# Nanobody design against a Bradyrhizobium syntaxin N-terminal domain-containing protein

Target sequence: MTELEVIAKNILGLKQLLRVAWEDLGSTHLGLSERREIRSQMRRAAADLHHALQDFQDEHDRLRKLHAEKCEKEAPRRVKLRLVD

Starting nanobody (VHH): QVQLVESGGSLVQPGGSLRLSCAASGRTSSINTMGWFRQAPGKEREFVAAIVWRVGFTNYADSAKGRFTLSRDNTKNTVYLQMNSLKPDDTAVYYCAASRTYLLDLNPDDYDYWGQGTQVTVSS

Structure prediction before any mutation:
Amino acid sequence: MTELEVIAKNILGLKQLLRVAWEDLGSTHLGLSERREIRSQMRRAAADLHHALQDFQDEHDRLRKLHAEKCEKEAPRRVKLRLVD
Amino acid sequence: QVQLVESGGSLVQPGGSLRLSCAASGRTSSINTMGWFRQAPGKEREFVAAIVWRVGFTNYADSAKGRFTLSRDNTKNTVYLQMNSLKPDDTAVYYCAASRTYLLDLNPDDYDYWGQGTQVTVSS
Repeated sequence: MTELEVIAKNILGLKQLLRVAWEDLGSTHLGLSERREIRSQMRRAAADLHHALQDFQDEHDRLRKLHAEKCEKEAPRRVKLRLVD
Repeated sequence: QVQLVESGGSLVQPGGSLRLSCAASGRTSSINTMGWFRQAPGKEREFVAAIVWRVGFTNYADSAKGRFTLSRDNTKNTVYLQMNSLKPDDTAVYYCAASRTYLLDLNPDDYDYWGQGTQVTVSS
């Protein structure tokens, strides 16, 4: 599994965690301390999601840059080899 | 690149208690989920409990709810499974597992790292 795929899975997992926590907060059977804990878990999950979204963008940009560098190197060398022969 | 070592498996009487430990070493900063699976003879490996490390969210199999408690020690990269009110049906090899992802599913195929297992036997 690629690094980008790992980050994407984490984004999806964190979104699902937030969805579950939001649904739990809607329950009428929770006390104040339970609600406080769920909100604390949501804050931590939201912070992790923010970082994962940033990591996804950074990895995507790194891969785009590497691809562009490969294309520049391969194209000139192929043309030069044809002209020499 | 992550090693997991379980300990604490033993023979106990029905109704007894036992605490399992799993220590993680290596590149542990990449781990986001840690948990426990178990396998009884002739059965498939089954989910017991997991914790989403940095968030603190815990998930338990129905068979473990109310009897087992998962906890962590942030200073030692260690998770613990406290097992109370043990029954003969809890007899199995218990495996620690870890994943780089935030897992809400119970599928063992989604876990990247596995320990060697520790035997728990509940018998008179």

The site is a helical surface of the target, spanning Val6 to Val20 and Gln41 to Asp48, which the nanobody meets with CDR2 and CDR3. Numbering runs sequentially along each chain, not by an antibody scheme.

All structures and effects on binding here come from computational prediction, not measurement. Each round applies swaps to the baseline, the best nanobody so far, and is compared with it.

## 1. F57Y/Y102K/L104T

F57Y/Y102K/L104T is computed to be unfavorable. In the starting nanobody, Phe57 (CDR2) and Leu104 (CDR3) cover target Leu17, while Tyr102 (CDR3) lies against Asn10, Gly13 and Leu14 and hydrogen-bonds to Asp48. The variant cannot be placed reliably on the target. Losing hydrophobic bulk at 102 and 104 is a plausible cause.

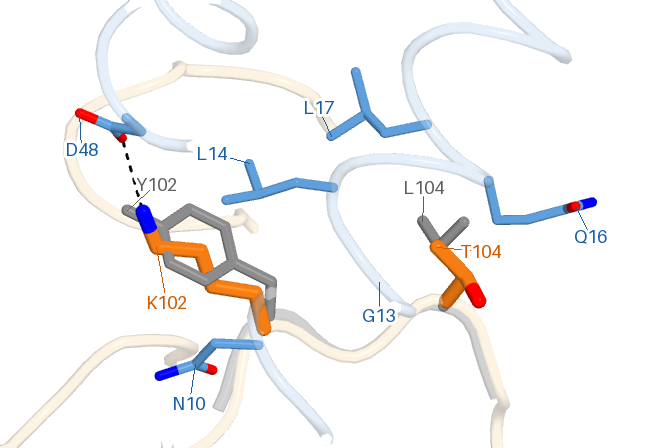
Y102K and L104T near Asn10, Leu14, Leu17 and Asp48, with old side chains gray, new ones orange and target residues blue. These views use one predicted model apiece and draw its polar contacts as dashes; the text follows the consensus of the predictions, so the two can differ.

## 2. R54N/T101V/L104N

With R54N/T101V/L104N, predicted affinity is about the same, and the baseline stays. In CDR2, Asn54 trades arginine's salt bridge with target Asp48 for a backbone hydrogen bond to Arg44. In CDR3, Val101 rests on Lys9 and Asn10 as threonine did. Asn104 loses Gln16 but keeps Leu17, which the binder's Tyr102 now also reaches.

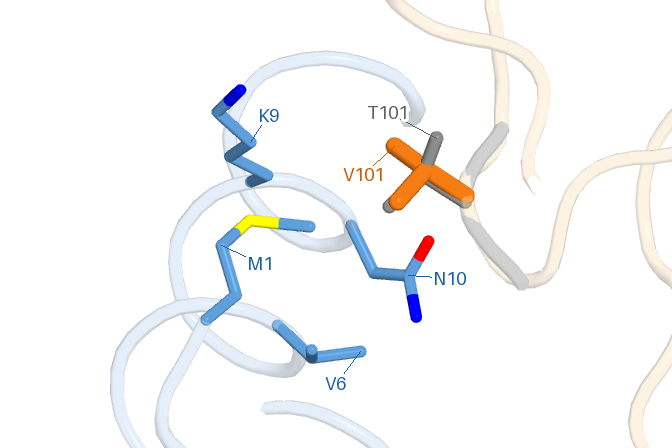
T101V beside target Val6, Lys9 and Asn10.

## 3. V55H

V55H gives a poorer predicted binder. Val55 in CDR2 nestles among target Leu17, Gln41 and Ala45, with a backbone hydrogen bond to Arg44. Histidine leaves no dependable bound structure, suggesting that a larger, polar ring fits this spot badly.

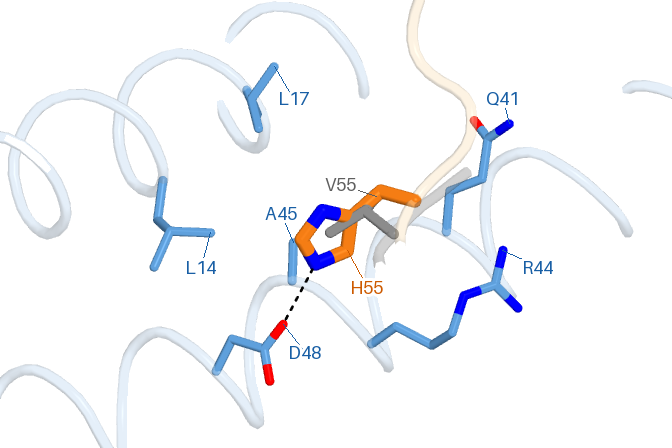
V55H among target Leu17, Gln41, Arg44 and Ala45.

## 4. V52I/F57Y/L104I

Predicted affinity is higher with V52I/F57Y/L104I, which becomes the baseline. Ile52 (CDR2) stays on target Leu17, and Ile104 keeps leucine's contacts with Gln16 and Leu17. Tyr57 extends beyond phenylalanine's Leu17 contact to Val20 and Gln41. Fuller coverage of this hydrophobic patch may explain the gain, though no swap is tested alone.

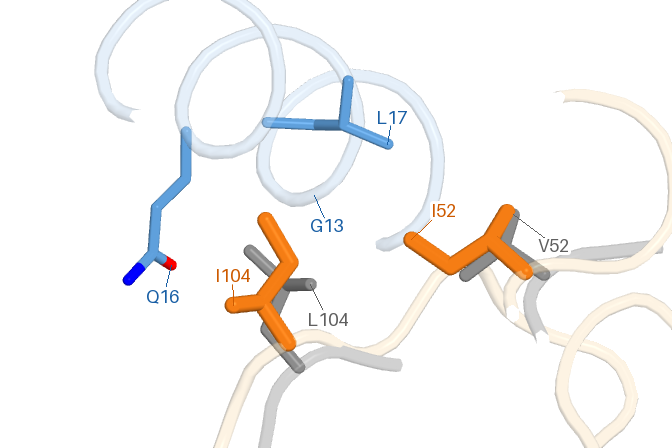
L104I and V52I around target Gly13, Gln16 and Leu17.

## 5. N32S/Y102I

N32S/Y102I is computed to be roughly neutral and is not kept. Position 32 in CDR1 only grazes target Asn10, before and after. Ile102 retains the backbone hydrogen bond to Asn10 and the packing on Gly13 and Leu14, but loses Asp48. A hydrophobic side chain may supply much of what tyrosine offers.

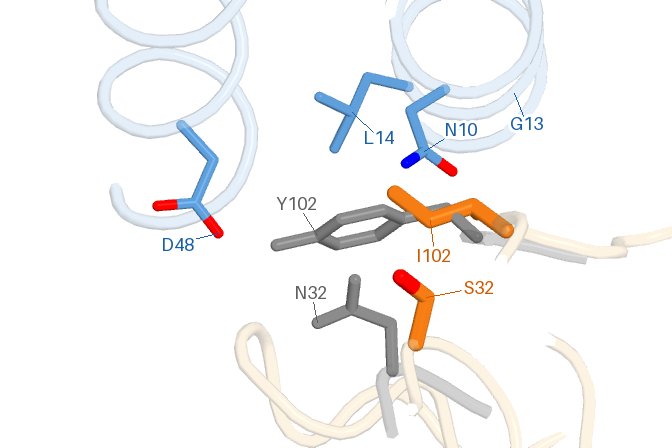
Y102I and N32S near target Asn10, Gly13, Leu14 and Asp48.

## 6. R54N/R100I

R54N/R100I makes a better predicted binder and is carried forward. Asn54 hydrogen-bonds to target Asp48 in place of arginine's packing and salt bridge. In CDR3, Ile100 takes over arginine's contact with Val6. Isoleucine is a natural partner for valine, and removing positive charge near target Lys9 and Arg44 could help, but the two contributions cannot be separated.

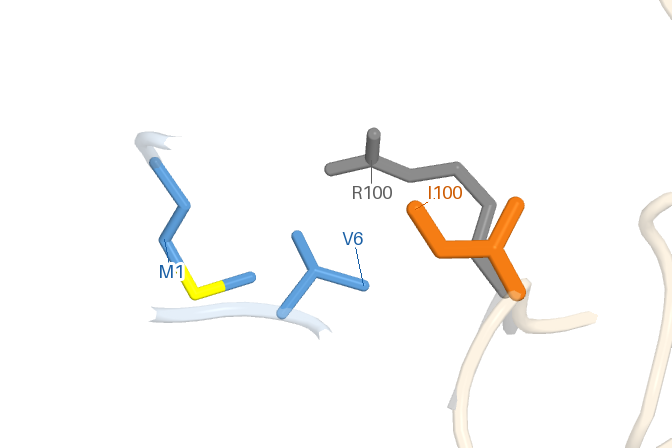
R100I beside target Met1 and Val6.

## 7. N32Q/Y102N

Predicted affinity is lower for N32Q/Y102N. Gln32 remains marginal to the interface. Asn102 keeps the backbone bond to target Asn10, adds another hydrogen bond there and still touches Leu14, but loses Gly13 and Asp48. Set beside the isoleucine of round 5, this suggests that nonpolar bulk matters more here than an extra polar contact.

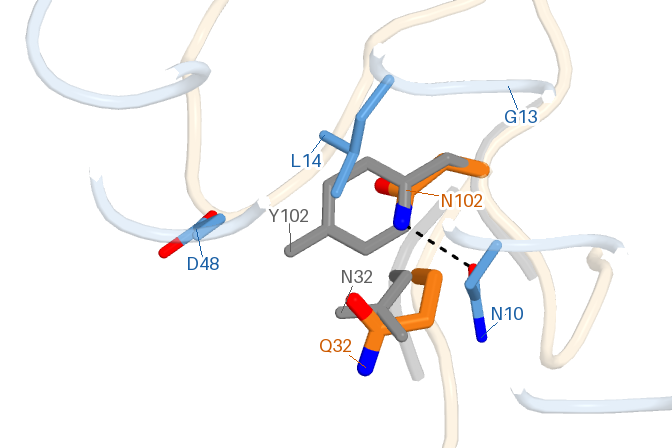
Y102N and N32Q near target Asn10, Gly13, Leu14 and Asp48.

## 8. T101L

T101L is computed to be strongly favorable and joins the baseline. Threonine touched target Lys9 and Asn10. Leucine packs only on Lys9, while the neighboring binder residue Ile100 gains a backbone hydrogen bond to Asn10. Leucine probably covers the nonpolar stem of the lysine better and may help seat the loop.

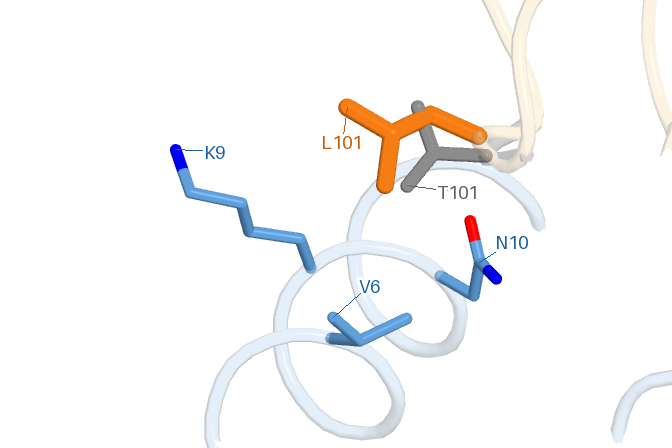
T101L beside target Val6, Lys9 and Asn10.

## 9. S29F/N32V

S29F/N32V leaves predicted affinity essentially unchanged, so the baseline stands. Neither serine nor phenylalanine at CDR1 position 29 holds a contact with the target, and Val32 gives up a faint touch on Asn10. The added hydrophobic groups apparently have nothing to rest against.

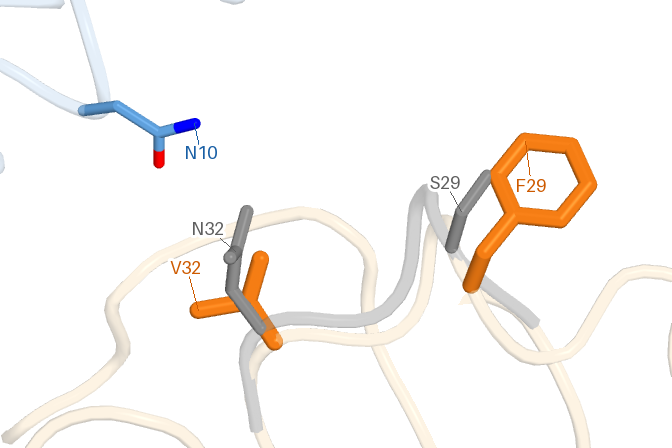
N32V and S29F, with target Asn10.

## 10. V55M/G56A/L101F

V55M/G56A/L101F is a poorer predicted binder. Met55 keeps valine's contacts and adds packing on target Arg44. Phe101 spreads from Lys9 to Met1 and Val6, and the binder's Asp110 forms a salt bridge with Lys9. However, Ala56 in CDR2 loses glycine's backbone hydrogen bond to Gln41. That loss, or crowding by the larger residues, may outweigh the added contacts.

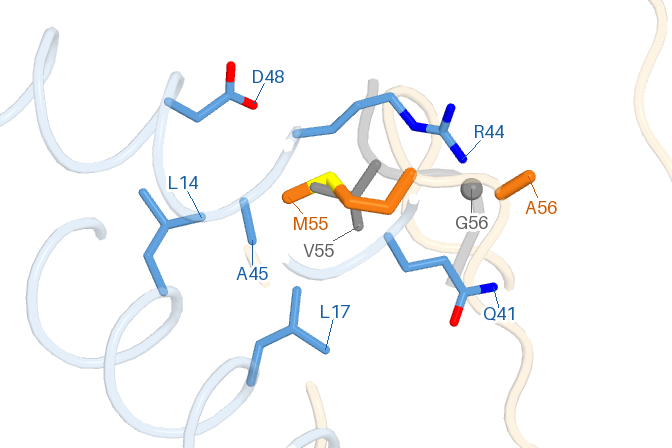
V55M and G56A near target Leu17, Gln41, Arg44 and Ala45.

## 11. I52L/Y57F

I52L/Y57F is computed to be unfavorable. Leu52 still meets target Leu17, and Phe57 covers Leu17 and Val20 as the baseline's tyrosine does. Elsewhere, the binder's Asn54 loses its hydrogen bond to Asp48. The altered branching or missing hydroxyl may shift CDR2, but the contacts do not reveal which.

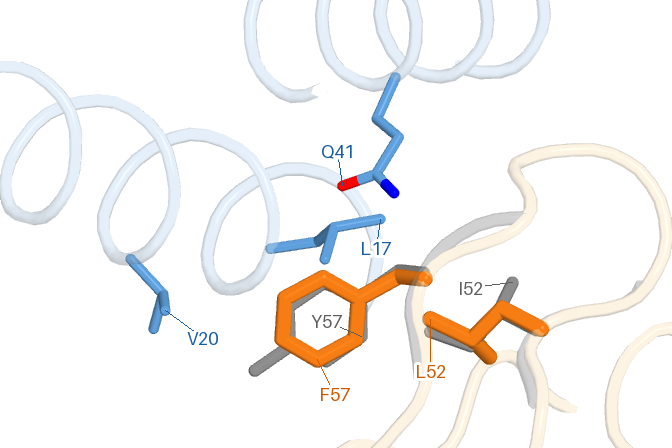
Y57F and I52L near target Leu17, Val20 and Gln41.

## 12. L101G

Predicted affinity is much lower with L101G. Leucine's packing on target Lys9 disappears, and glycine merely brushes Asn10. Removing the side chain likely exposes the lysine's stem and may also loosen CDR3.

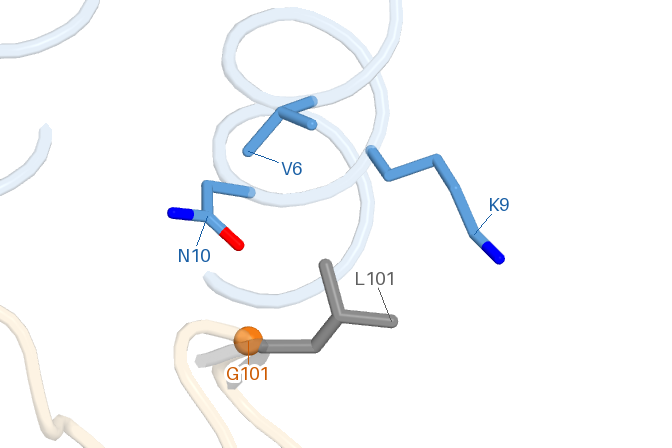
L101G beside target Val6, Lys9 and Asn10.

## 13. L101S

L101S yields a far poorer predicted binder. Serine still touches target Lys9, and the binder's Asp110 pairs with that lysine, but Ile100 loses its backbone hydrogen bond to Asn10. A small polar group seems unable to replace leucine's hydrophobic surface, even with a salt bridge nearby.

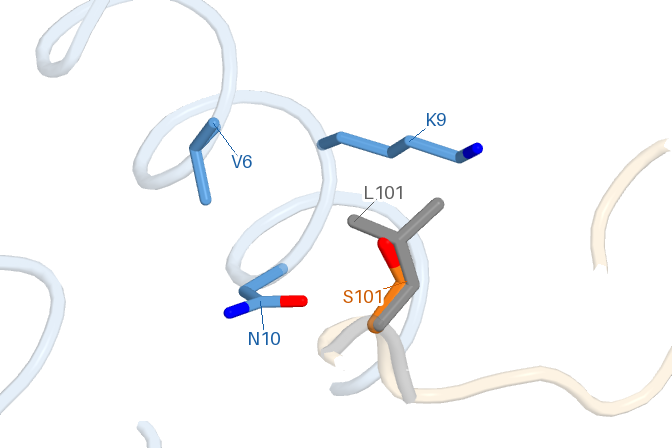
L101S beside target Val6, Lys9 and Asn10.

## 14. N32D/G56P

N32D/G56P is computed to be strongly unfavorable, and its bound position is uncertain. Asn32 hardly engaged the target, whereas Gly56 hydrogen-bonded to Gln41 through its backbone. Proline lacks an amide hydrogen and restricts the backbone, making it the likelier cause, though the new charge at 32 may contribute.

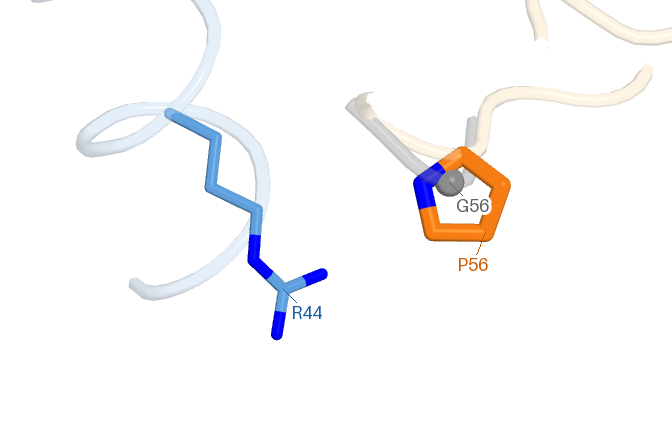
G56P near target Arg44.

## 15. N32V/W53L/D110A

For N32V/W53L/D110A, predicted affinity holds about level, and the swaps are not adopted. Trp53 (CDR2) and Asp110 (CDR3) have no stable target contact in the baseline, nor do their replacements. Val32 again loses only a glancing touch on Asn10. Asp110 formed a salt bridge with target Lys9 in the starting design but appears dispensable here.

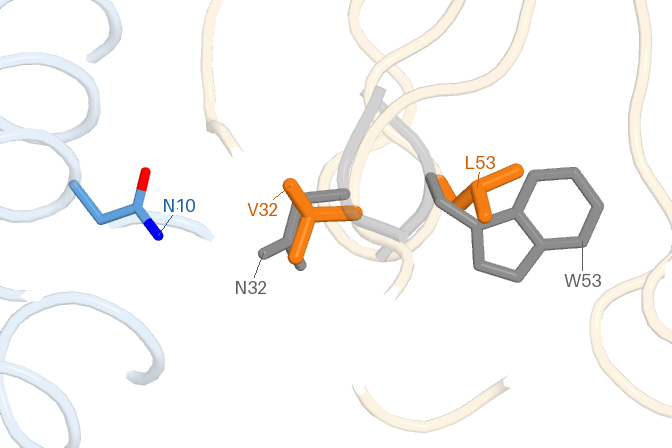
N32V and W53L, with target Asn10.

## 16. G56S/Y102E

G56S/Y102E makes a much poorer predicted binder, with no credible placement on the target. The swaps alter both the glycine bonded to target Gln41 and the tyrosine spanning Asn10, Gly13, Leu14 and Asp48. Glutamate would bring negative charge beside Asp48 and onto a nonpolar patch, while serine may strain the CDR2 turn.

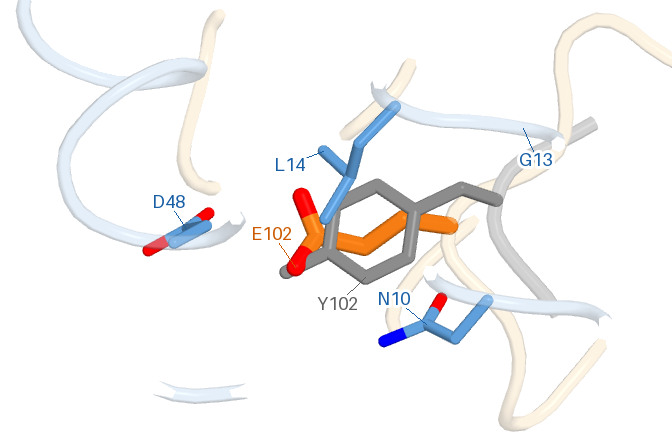
Y102E near target Asn10, Gly13, Leu14 and Asp48.

## 17. N54P/I100S

Predicted affinity is far lower with N54P/I100S. Pro54 loses the hydrogen bond to target Asp48 and only skims that residue and Arg44. Ser100 gives up both the Val6 packing and the backbone bond to Asn10. Both loops lose contacts, so either swap could be responsible.

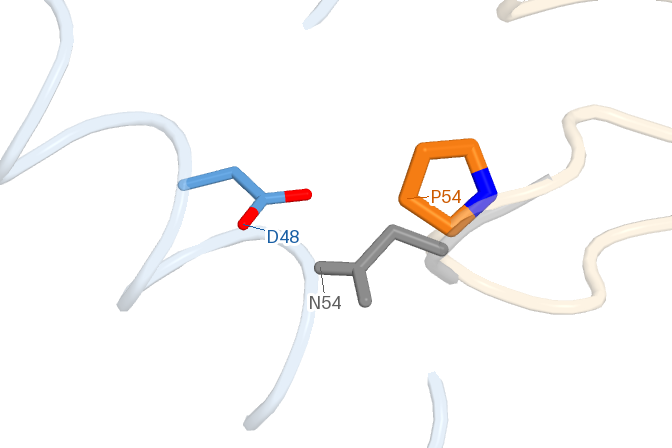
N54P beside target Asp48.

## 18. N54K/Y57W

N54K/Y57W is computed to make little difference, and the baseline is retained. Lys54 loses asparagine's hydrogen bond and forms no salt bridge with target Asp48, only grazing it and Arg44. Trp57 keeps Leu17 but loses Val20. The contacts do not explain why these losses are tolerated.

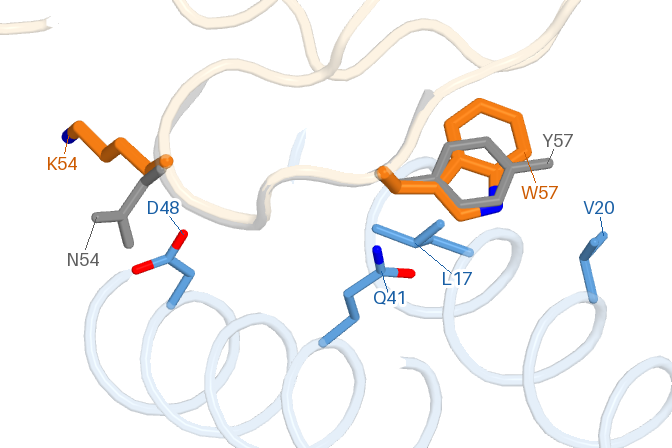
Y57W and N54K near target Leu17, Val20, Gln41 and Asp48.

## The best design and what the target favors

The best design is the baseline from round 8, carrying V52I/R54N/F57Y/R100I/T101L/L104I. It is a far better predicted binder than the start, with a confidently modelled interface.

Final nanobody: QVQLVESGGSLVQPGGSLRLSCAASGRTSSINTMGWFRQAPGKEREFVAAIIWNVGYTNYADSAKGRFTLSRDNTKNTVYLQMNSLKPDDTAVYYCAASILYLIDLNPDDYDYWGQGTQVTVSS

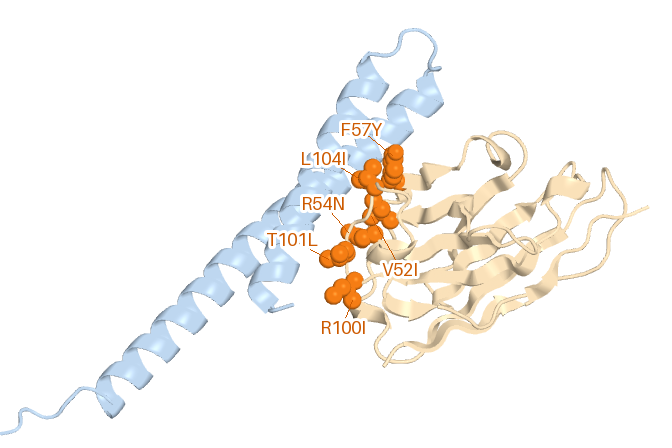
The final complex, with the target pale blue, the binder pale orange and side chains that differ from the start as orange spheres.

In CDR3, the predictions favor hydrophobic side chains along the target helix. The clearest case is Leu101 against target Lys9, where glycine and serine fare much worse. Ile100 covers Val6, and the backbones of binder residues 100 and 102 bond to Asn10. Position 102 suits tyrosine or isoleucine over Gly13 and Leu14, while designs with lysine, asparagine or glutamate there all fare worse.

Around target Leu17, the predictions favor Ile52, Ile104, a compact Val55 and an aromatic residue at 57, with tyrosine also reaching Val20. Asn54 bonds to target Asp48, though that bond does not appear essential. Gly56, bonded to Gln41, is best kept, since every design replacing it falls behind, albeit alongside other swaps.

The predictions argue against histidine at 55, small residues at 101 and, less directly, proline at 54 or 56. They show no benefit from the swaps tried at binder positions 29, 32, 53 and 110, and generally favor well-fitted nonpolar packing and backbone hydrogen bonds over salt bridges.